# Successive swaps in a minibinder against an ABM domain-containing protein

The target is an ABM domain-containing protein from an Acidobacteriota bacterium.

Target sequence: MEPDAYLTHENLEPMRLPDLKEIFKNYDRFDIGAIGEFDVSVIVDQYAGAEASHALYPHWRGGYYYAARPKGRPDAPLSLLYVSRWSNAEHAAEFAAIYAKALSKRYERLQDAPEDGKQAPIAALQTLTGKREWLTEEGPIVIDAQGDTVVITESFDQQVAERVEAEVFGAAAAK

Starting design, a 65-residue minibinder: SKEEIIKKFMKRFERLYNRFIKKIEEIRENGGGSEKEIKNEVKAFLQLFFKILFLFILFLLLQEQ

Predicted structure:
């Protein structure tokens, strides 16, 4: 059991997968795959419209998803990791904001974490830099945009999500 | 091109679907499997499938525009 060192795709830069074996020792891999430029264009179009999609998708520079299921909890929601790289930090932050705004369409219950209300409403933001967290009926959501990279986790345990972020951002920085 | 995009999506879908069917067959061969075990596999497939299929459905709608 080992993650692929590289995801093969026809029109994208190779993206080195971080070594997540130890972090995911209590999970079973369900699927792993590349996220292509077309996938990004559709996602952005769906949530933000064709104009935003056309402005943003040409700046995508690679991405992948990793889907896993926690061992011992076969009825748990599927845990998802999405990683994307962009031409610069501004485009990464724009994508992160679009994904964050879409969360209300994906979950029945969505609550900002922390709840103190000091962060700006996500609906008002054009960009999202840094880490934002939510709680849902399917567990925690993290969106974190650092530099040219966006990391998104859905339904991983909090500690696992933090370790995944550290490993992914460490691998991205080694570029 | 649209044809290359559809082909890539269909290849991804076929891979996921075939693996799902194989898993269901394995569960049934191992003593019929529990109804709960089958439901869990369907749930996992649908969660990933709808996130990928959601993209495919939007793509089809864009072709109609």
């Amino acid at each position: 059991m080992e993650p692929d060192a590289y995801l093969t795709h026809e029109n994208l830069e190779p993206m080195r997968l971080p070594d997540l074996k130890e972090i995911f020792k209590n999970y079973d891999r369900f699927d792993i795959g590349a996220i292509g430029e077309f996938d990004v264009s559709v996602i952005v179009d769906q949530y933000a419209g064709a104009e935003a999609s056309h402005a943003l998708y040409p700046h995508w520079r690679g991405g992948y998803y990793y889907a896993a299921r926690p061992k011992g909890r076969p009825d748990a929601p599927l845990s998802l990791l999405y990683v994307s790289r962009w031409s610069n930090a501004e485009h990464a932050a724009e994508f992160a904001a679009i994904y964050a705004k879409a969360l209300s369409k994906r979950y029945e219950r969505l609550q900002d974490a922390p709840e103190d209300g000091k962060q700006a409403p996500i609906a008002a933001l054009q960009t999202l830099t840094g880490k934002r967290e939510w709680l849902t009926e399917e567990g925690p959501i993290v969106i974190d945009a650092q530099g040219d990279t966006v990391v998104i986790t859905e339904s991983f345990d909090q500690q696992v999500a933090e370790r995944v972020e550290a490993e992914v951002f460490g691998a991205a920085a080694a570029k | 091109s649209k044809e290359e995009i559809i082909k890539k999506f269909m290849k991804r879908f076929e891979r996921l679907y075939n693996r799902f069917i194989k898993k269901i067959e394995e569960i049934r061969e191992n003593g019929g499997g529990s109804e709960k075990e089958i439901k869990n596999e369907v749930k996992a497939f649908l969660q990933l499938f709808f996130k990928i299929l959601f993209l495919f459905i939007l793509f089809l709608l864009l072709q109609e525009q």

Every structure and every effect on binding described here is computed; none has been measured.

## Trial 1: E to R at position 41, L to A at position 62

Both swaps fall in the binder's second helix. Binding verdict, E to R at position 41 with L to A at position 62 in the binder: predicted to be worsened. The best design so far, still the starting design, stays as it is. In it, E41 forms a salt bridge with the target's R69, while L62 has no steady contact with the target. The variant's placement is too uncertain for new contacts to be read. A likely reason is charge, since R at position 41 would set positive against positive at R69, but the trial does not separate the two swaps.

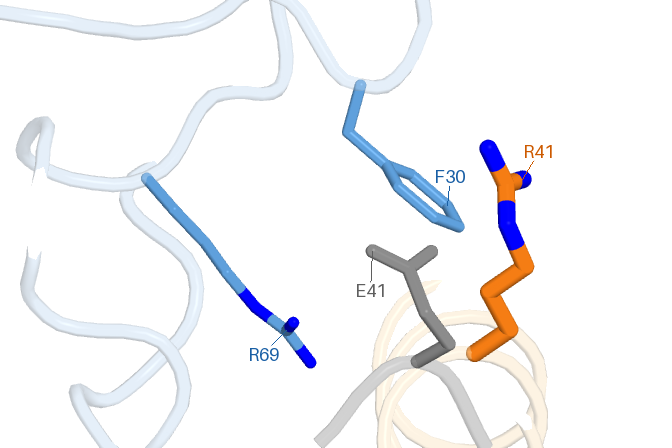
E to R at position 41, near the target's F30 and R69; the old side chain is gray, the new one orange and the target's residues blue. These views use one predicted model apiece and draw its polar contacts as dashes; the discussion ignores those that don't recur across predictions.

## Trial 2: L to K at position 55, L to Y at position 58

When L to K at position 55 and L to Y at position 58 are applied, both in helix 2, contact with the target is expected to persist at about the same strength. Neither swap is carried forward. Before, L55 has no steady partner and L58 only brushes the target's V42. Afterwards the binder sits differently: K55 forms a salt bridge with the target's D45 and lies against V42 and Q46, while Y58 touches nothing steadily. The contacts do not explain why the new salt bridge brings no predicted gain.

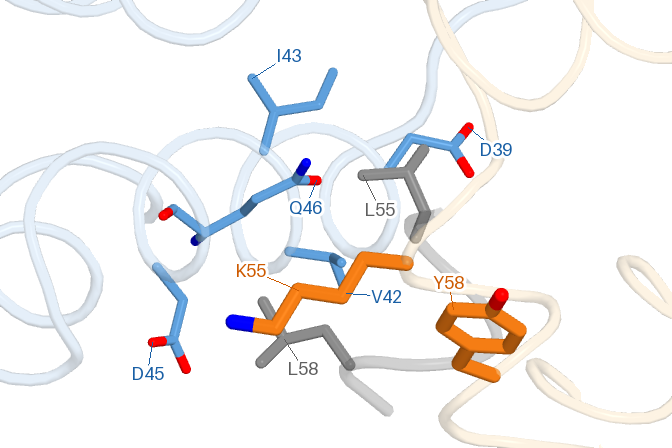
L to K at position 55 and L to Y at position 58, with the target's D39, V42, I43, D45 and Q46.

## Trial 3: Q to K at position 47, F to Y at position 59

It is the variant with Q to K at position 47 and F to Y at position 59 whose binding is assessed here, and that binding is predicted to be far weaker than that of the best design so far, which is kept. Q47, in helix 2, hydrogen-bonds through its side chain to the backbone of the target's L78 and also packs against that residue. F59, further along the helix, packs against the target's F38. The model gives no reliable placement for either new side chain. K is longer than Q and charged, so it may fit poorly beside L78, though Y59 could share the blame.

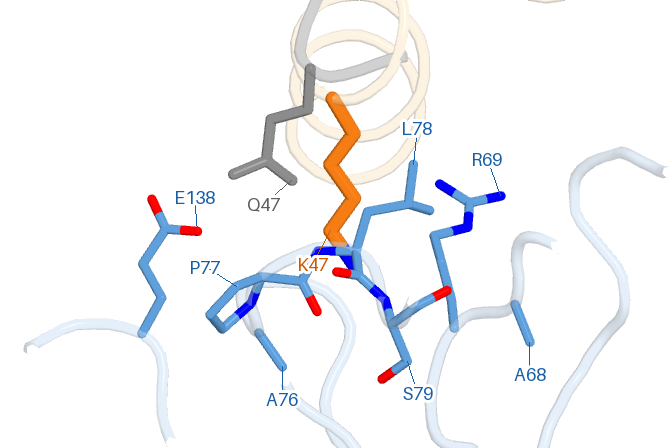
Q to K at position 47, laid onto the earlier design's pose, with the target's R69, P77, L78 and E138 among the residues drawn.

## Trial 4: I to L at position 5, L to R at position 55

Predicted outcome of I to L at position 5, in helix 1, with L to R at position 55, in helix 2: the complex with the target is left about as stable as before. The best design so far is unchanged. L5 packs against the target's F38 just as I5 does, probably because the two side chains are alike in size and greasiness. R55, where L55 had no steady contact, lies against the target's Q46 but comes close to R106, which is also positive. The binder shifts, and R19 no longer packs against the target's D31.

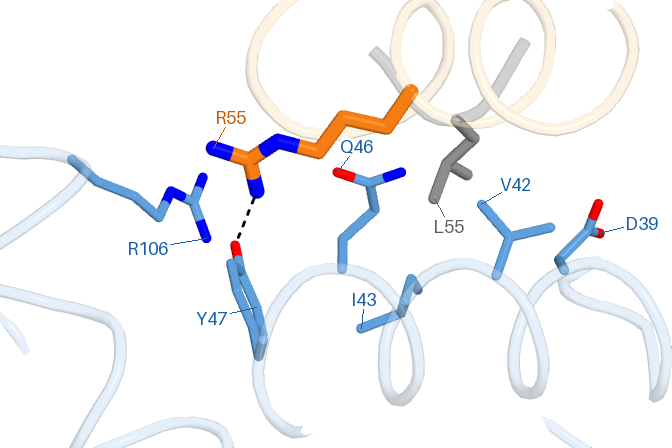
L to R at position 55, with the target's D39, V42, I43, Q46, Y47 and R106.

## Trial 5: R to H at position 19, K to V at position 51

With R to H at position 19 and K to V at position 51, binding comes out far weaker, by prediction, than for the best design so far, which stands. In helix 1, R19 has a salt bridge with the target's D31, packs against it, and hydrogen-bonds to the backbone of F30. In helix 2, K51 has a salt bridge with the target's E154 and packs on L80 and R106, although its charge matches that of R106. The variant's pose cannot be trusted. H is smaller than R and mostly uncharged, so it probably holds D31 less well; the share owed to V51 is unknown.

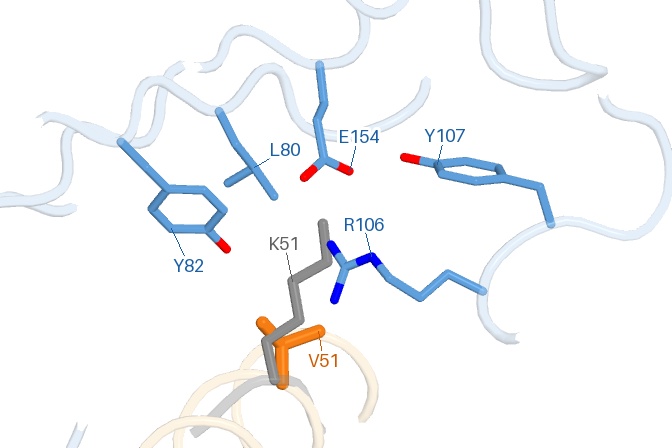
K to V at position 51, laid onto the earlier design's pose, with the target's L80, Y82, R106, Y107 and E154.

## Trial 6: L to R at position 48, L to V at position 62

Binding verdict, L to R at position 48 with L to V at position 62 in the binder: predicted to be much worsened. Neither swap is kept. L48, in helix 2, packs against the target's F30, D31, Y65 and L78, whereas L62 has no steady contact. No dependable pose emerges for the variant. The likely reason is polarity: R would bring a charge into a largely greasy setting. V62 changes at the same time, so this remains an inference.

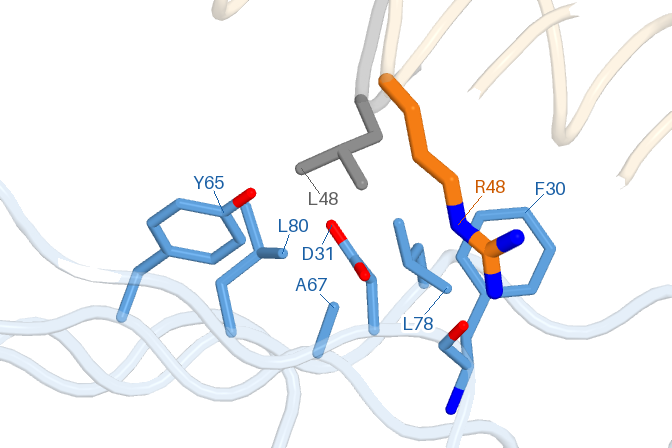
L to R at position 48, laid onto the earlier design's pose, with the target's F30, D31, Y65, A67, L78 and L80.

## Trial 7: K to F at position 51, L to M at position 62

When K to F at position 51 and L to M at position 62 are applied, contact with the target is predicted to strengthen, and this variant becomes the best design so far. K51 gives up its salt bridge with the target's E154 and its place beside R106; F51 packs on L80. M62 now packs against the target's W86, where L62 had no steady partner. The binder also shifts: R12 takes over the salt bridge with D31 from R15, L16 leaves D31, the backbone of N40 hydrogen-bonds to R69, and A44 exchanges R69 for L78. An aromatic side chain probably suits L80, but the two swaps are not separated.

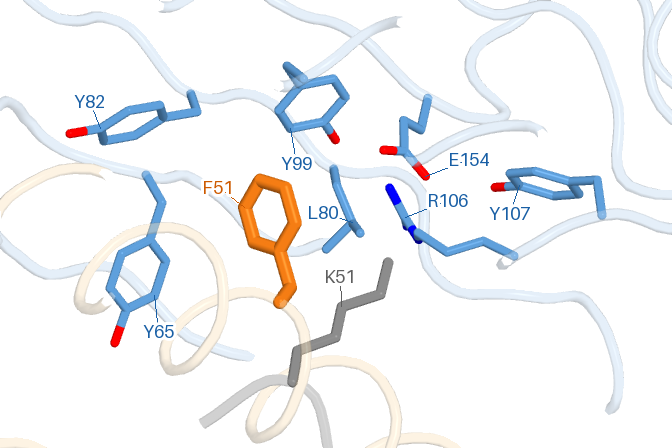
K to F at position 51, with the target's L80, Y82, Y99, R106 and E154 among the residues drawn.

## Trial 8: R to F at position 12, F to Q at position 59

It is the variant with R to F at position 12 and F to Q at position 59 whose binding is assessed here, and that binding is predicted to be stronger than that of the best design so far, which it replaces. R12, in helix 1, has a salt bridge with the target's D31 and hydrogen bonds to Y65 and to the backbone of I32. F12 trades these for packing on I35 and Y65, a plausible match of greasy and aromatic surfaces. Q59 only grazes W86, against which F59 packed. As the pose shifts, R19 hydrogen-bonds to Y65 instead of the backbone of F30, K23 bonds to that backbone, and F51 reaches R106. N40 loses its backbone bond to R69, and L48 its packing on A67.

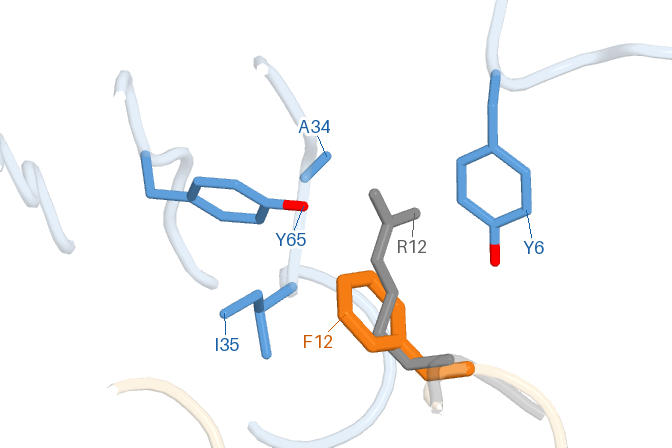
R to F at position 12, the old binder laid onto the new pose, with the target's Y6, A34, I35 and Y65.

## Trial 9: S to T at position 1, K to L at position 11, L to D at position 58

Predicted outcome of S to T at position 1, K to L at position 11 and L to D at position 58: the complex with the target is strongly destabilized. The best design so far is retained. Positions 1 and 11 have no steady contact before or after. In the current pose L58 packs against the target's F95, I98 and Y99; D58 keeps only F95. The binder shifts, R19 loses its hydrogen bond to Y65, F51 leaves R106, and M62 leaves E94. A negative charge probably sits badly among these greasy and aromatic residues.

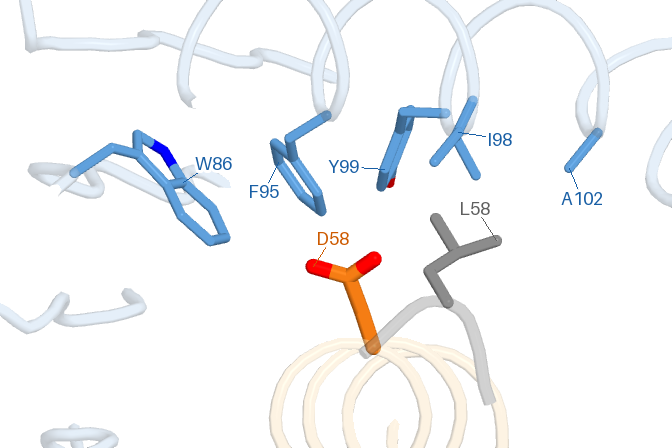
L to D at position 58, with the target's W86, F95, I98, Y99 and A102.

## Trial 10: F to Y at position 56, Q to L at position 59

With F to Y at position 56 and Q to L at position 59, binding comes out about equal, as modelled, to that of the best design so far, which does not change. Y56 and L59 both pack on the target's I35, where F56 had no steady contact and Q59 only skimmed W86. The pose moves: R15 gains a salt bridge with D31 and a hydrogen bond to Y65, and R19 bonds to the backbone of F30 rather than to Y65. K23 loses its bond to that backbone, and F51 its packing on Y82. The gains and losses may simply offset one another.

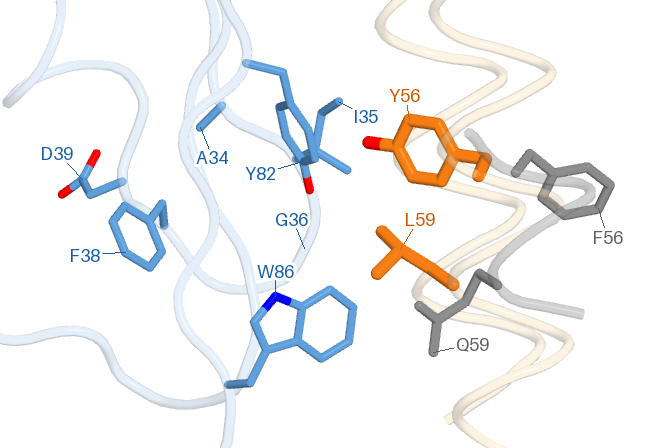
Q to L at position 59 and F to Y at position 56, with the target's I35, F38, D39, Y82 and W86 among the residues drawn.

## Trial 11: F to L at position 54, Q to L at position 59, Q to N at position 65

Binding verdict, F to L at position 54, Q to L at position 59 and Q to N at position 65 in the binder: predicted to be worsened. None of the three is carried forward. F54, in helix 2, packs against the target's Y99, A102 and R106; L54 keeps Y99 and R106 but loses A102. L59 packs on W60 and W86, N65 gives up a faint touch on E94, and F51 leaves R106. The smaller, non-aromatic L54 probably fills its site less well, though the trial does not isolate it.

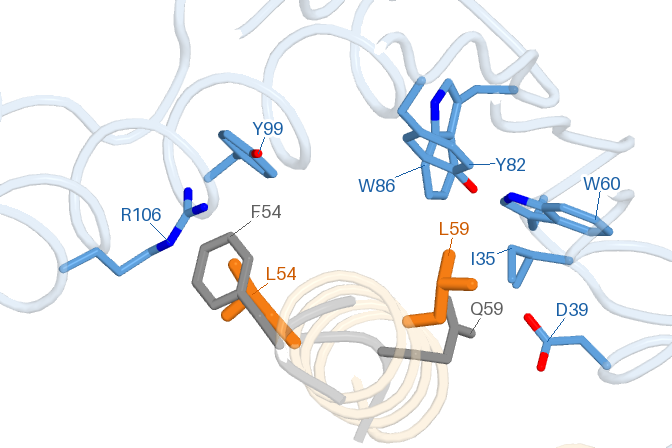
Q to L at position 59 and F to L at position 54, with the target's W60, Y82, W86, Y99 and R106 among the residues drawn.

## Trial 12: K to E at position 8, I to L at position 52, Q to L at position 59

When K to E at position 8, I to L at position 52 and Q to L at position 59 are applied, contact with the target is expected to persist nearly unchanged, and the best design so far stays in place. E8 loses K8's faint touch on the target's E37 and S41. L52 packs on Y65 as I52 does, which fits their similar size and greasiness. L59 again packs on W60 and W86. Elsewhere, the backbone of N40 hydrogen-bonds to R69, F45 packs on F30, and A44 leaves L78.

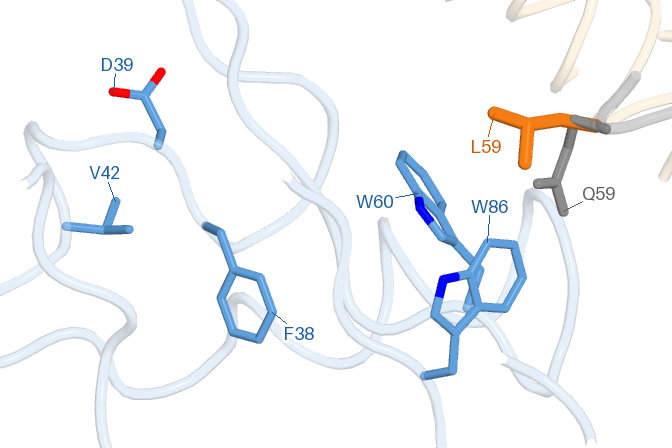
Q to L at position 59, with the target's F38, D39, V42, W60 and W86.

## Trial 13: E to N at position 4, M to G at position 62

It is the variant with E to N at position 4 and M to G at position 62 whose binding is assessed here, and that binding is predicted to be weaker than that of the best design so far, which is kept. E4 lies near the target's D45, a like charge, and N4 has no steady contact. M62 packs against W86, H91, E94, F95 and I98; G62 touches none of them, as expected of a residue without a side chain. That loss probably matters most. The pose shifts, R19 loses Y65, K23 loses the backbone of F30, and N40 gains a backbone bond to R69.

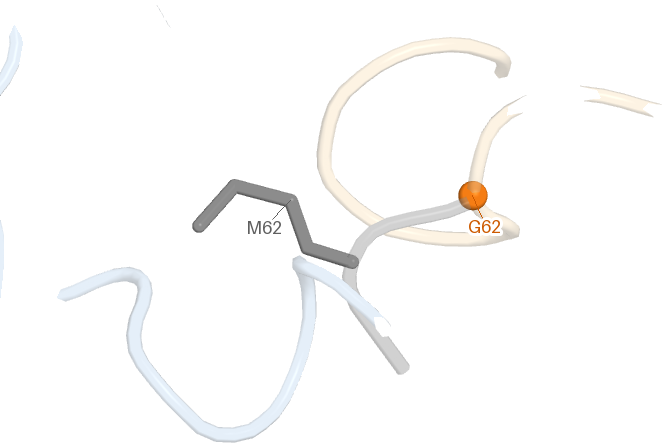
M to G at position 62, the old binder laid onto the new pose; no target residue is close enough to be drawn.

## Trial 14: S to G at position 1, R to Y at position 19, N to M at position 40

Predicted outcome of S to G at position 1, R to Y at position 19 and N to M at position 40: the complex with the target is strongly destabilized. The best design so far remains. R19 has a salt bridge with the target's D31 and a hydrogen bond to Y65; Y19 has neither, and no charge with which to answer D31. M40 keeps N40's packing on P74, loses D75, and gains a backbone bond to R69. Position 1 is idle throughout. In the shifted pose, K23 and K43 lose their bonds to the backbones of F30 and D75, and L48 leaves D31. New packing by I5 and Q63 on L56, and by L60 on Y57, does not make up for this in the prediction.

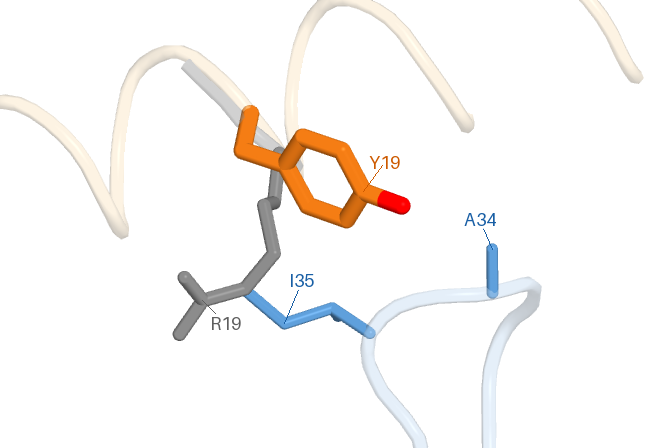
R to Y at position 19, the old binder laid onto the new pose, with the target's A34 and I35.

## Trial 15: F to W at position 51, I to L at position 52, L to I at position 55

With F to W at position 51, I to L at position 52 and L to I at position 55, binding comes out stronger, by prediction, than for the best design so far, and all three swaps are carried forward. F51 packs on the target's L80, Y82 and R106. W51 packs on Y65, L80, L81 and Y82 and hydrogen-bonds to Y99. L52 keeps Y65, while I55 keeps Y82 but loses Y99. Q59 now packs on W86, K23 and K43 lose their bonds to the target's backbone, and K23 comes near the like-charged R69. The larger aromatic at position 51 is a plausible source of the gain, but no variant isolates it.

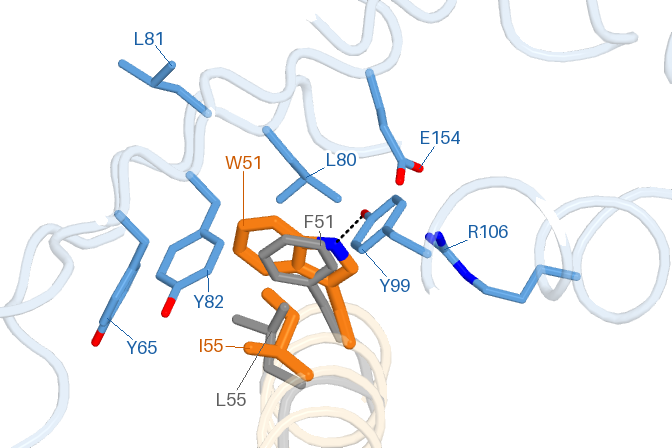
F to W at position 51 and L to I at position 55, with the target's Y65, L80, Y82, Y99 and R106 among the residues drawn.

## Trial 16: F to H at position 12, W to F at position 51

Binding verdict, F to H at position 12 with W to F at position 51 in the binder: predicted to be much worsened. The best design so far is unchanged. H12 still packs on the target's Y65 and adds a hydrogen bond to it. F51 packs on L80, Y82 and E154, losing Y65, L81 and the bond to Y99. The binder shifts: R15 gains a salt bridge with D31, L16 packs on D31, and R19 trades Y65 for the backbone of F30, while Q59 leaves W86 and K23 moves away from R69. The smaller F51 may explain part of the drop, but the contacts do not account for its size.

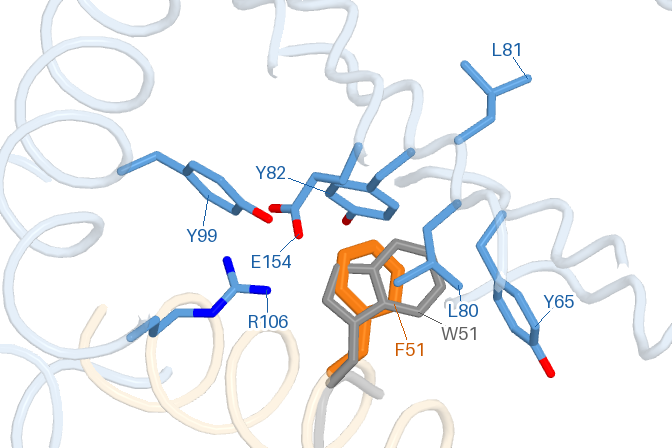
W to F at position 51, the old binder laid onto the new pose, with the target's Y65, L80, L81, Y82 and Y99 among the residues drawn.

## Trial 17: L to Q at position 16, L to D at position 48, L to V at position 52

When L to Q at position 16, L to D at position 48 and L to V at position 52 are applied, contact with the target is predicted to weaken greatly, and none of the swaps is kept. L16 only grazes the target's D31 and Y65, L48 packs on F30, D31 and Y65, and L52 packs on Y65. The variant settles into no pose worth reading. D48 would place a negative charge beside D31 and amid greasy contacts, a likely cause that the other two swaps leave unproven.

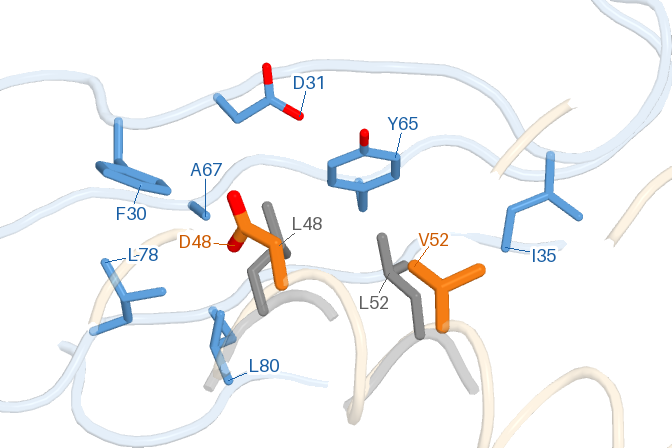
L to D at position 48 and L to V at position 52, laid onto the earlier design's pose, with the target's F30, D31, Y65 and L78 among the residues drawn.

## The final design

The best design overall is the variant from trial 15. It differs from the start by F at position 12, W at 51, L at 52, I at 55, Q at 59 and M at 62. It is predicted to bind far better than the starting design, and its interface is modelled with confidence.

Final design: SKEEIIKKFMKFFERLYNRFIKKIEEIRENGGGSEKEIKNEVKAFLQLFFWLLFIFILQLLMQEQ

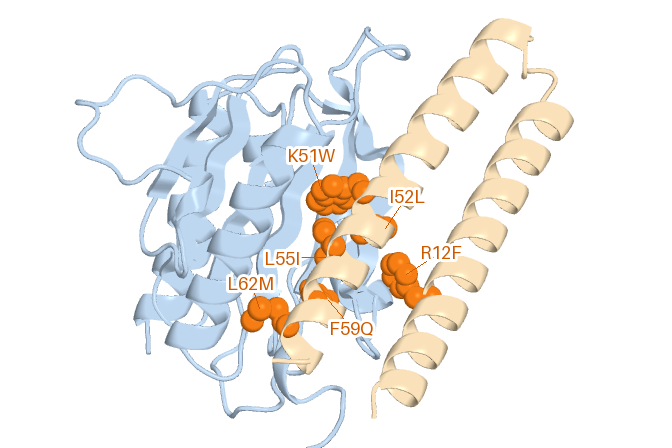
The whole final complex, with the target in pale blue, the binder in pale orange, and the side chains that differ from the start as orange spheres.

## What this target wants from a binder

The predictions favor a second helix that presents a greasy, partly aromatic face. Position 51 carries much of it: F and then W each arrive in improved variants, and W meets the target's Y65, L80, L81 and Y82. Position 48 favors L beside F30 and Y65; R and D both appear in much weaker variants. Position 52 accepts I or L against Y65, and position 54 favors F near Y99, A102 and R106.

Further along, L58 meets F95, I98 and Y99, where D seems best avoided. M62 reaches W86 and the helix from H91 to I98; the variants with A, V or G there all come out weaker, always with other swaps present. Position 59 looks tolerant of Q or L.

Polar contacts matter at the edges. The predictions favor R at position 19, facing D31 and Y65, since variants with H or Y fare much worse. They also favor E at position 41 opposite R69, and Q at position 47 beside L78. At position 12, F packs on Y65, and replacing the original R coincides with a predicted gain.

The things to avoid are charges within the greasy face, like charges set against D31 or R69, and small side chains at position 62. Most swaps were tried in company, so these lessons are leanings rather than proofs.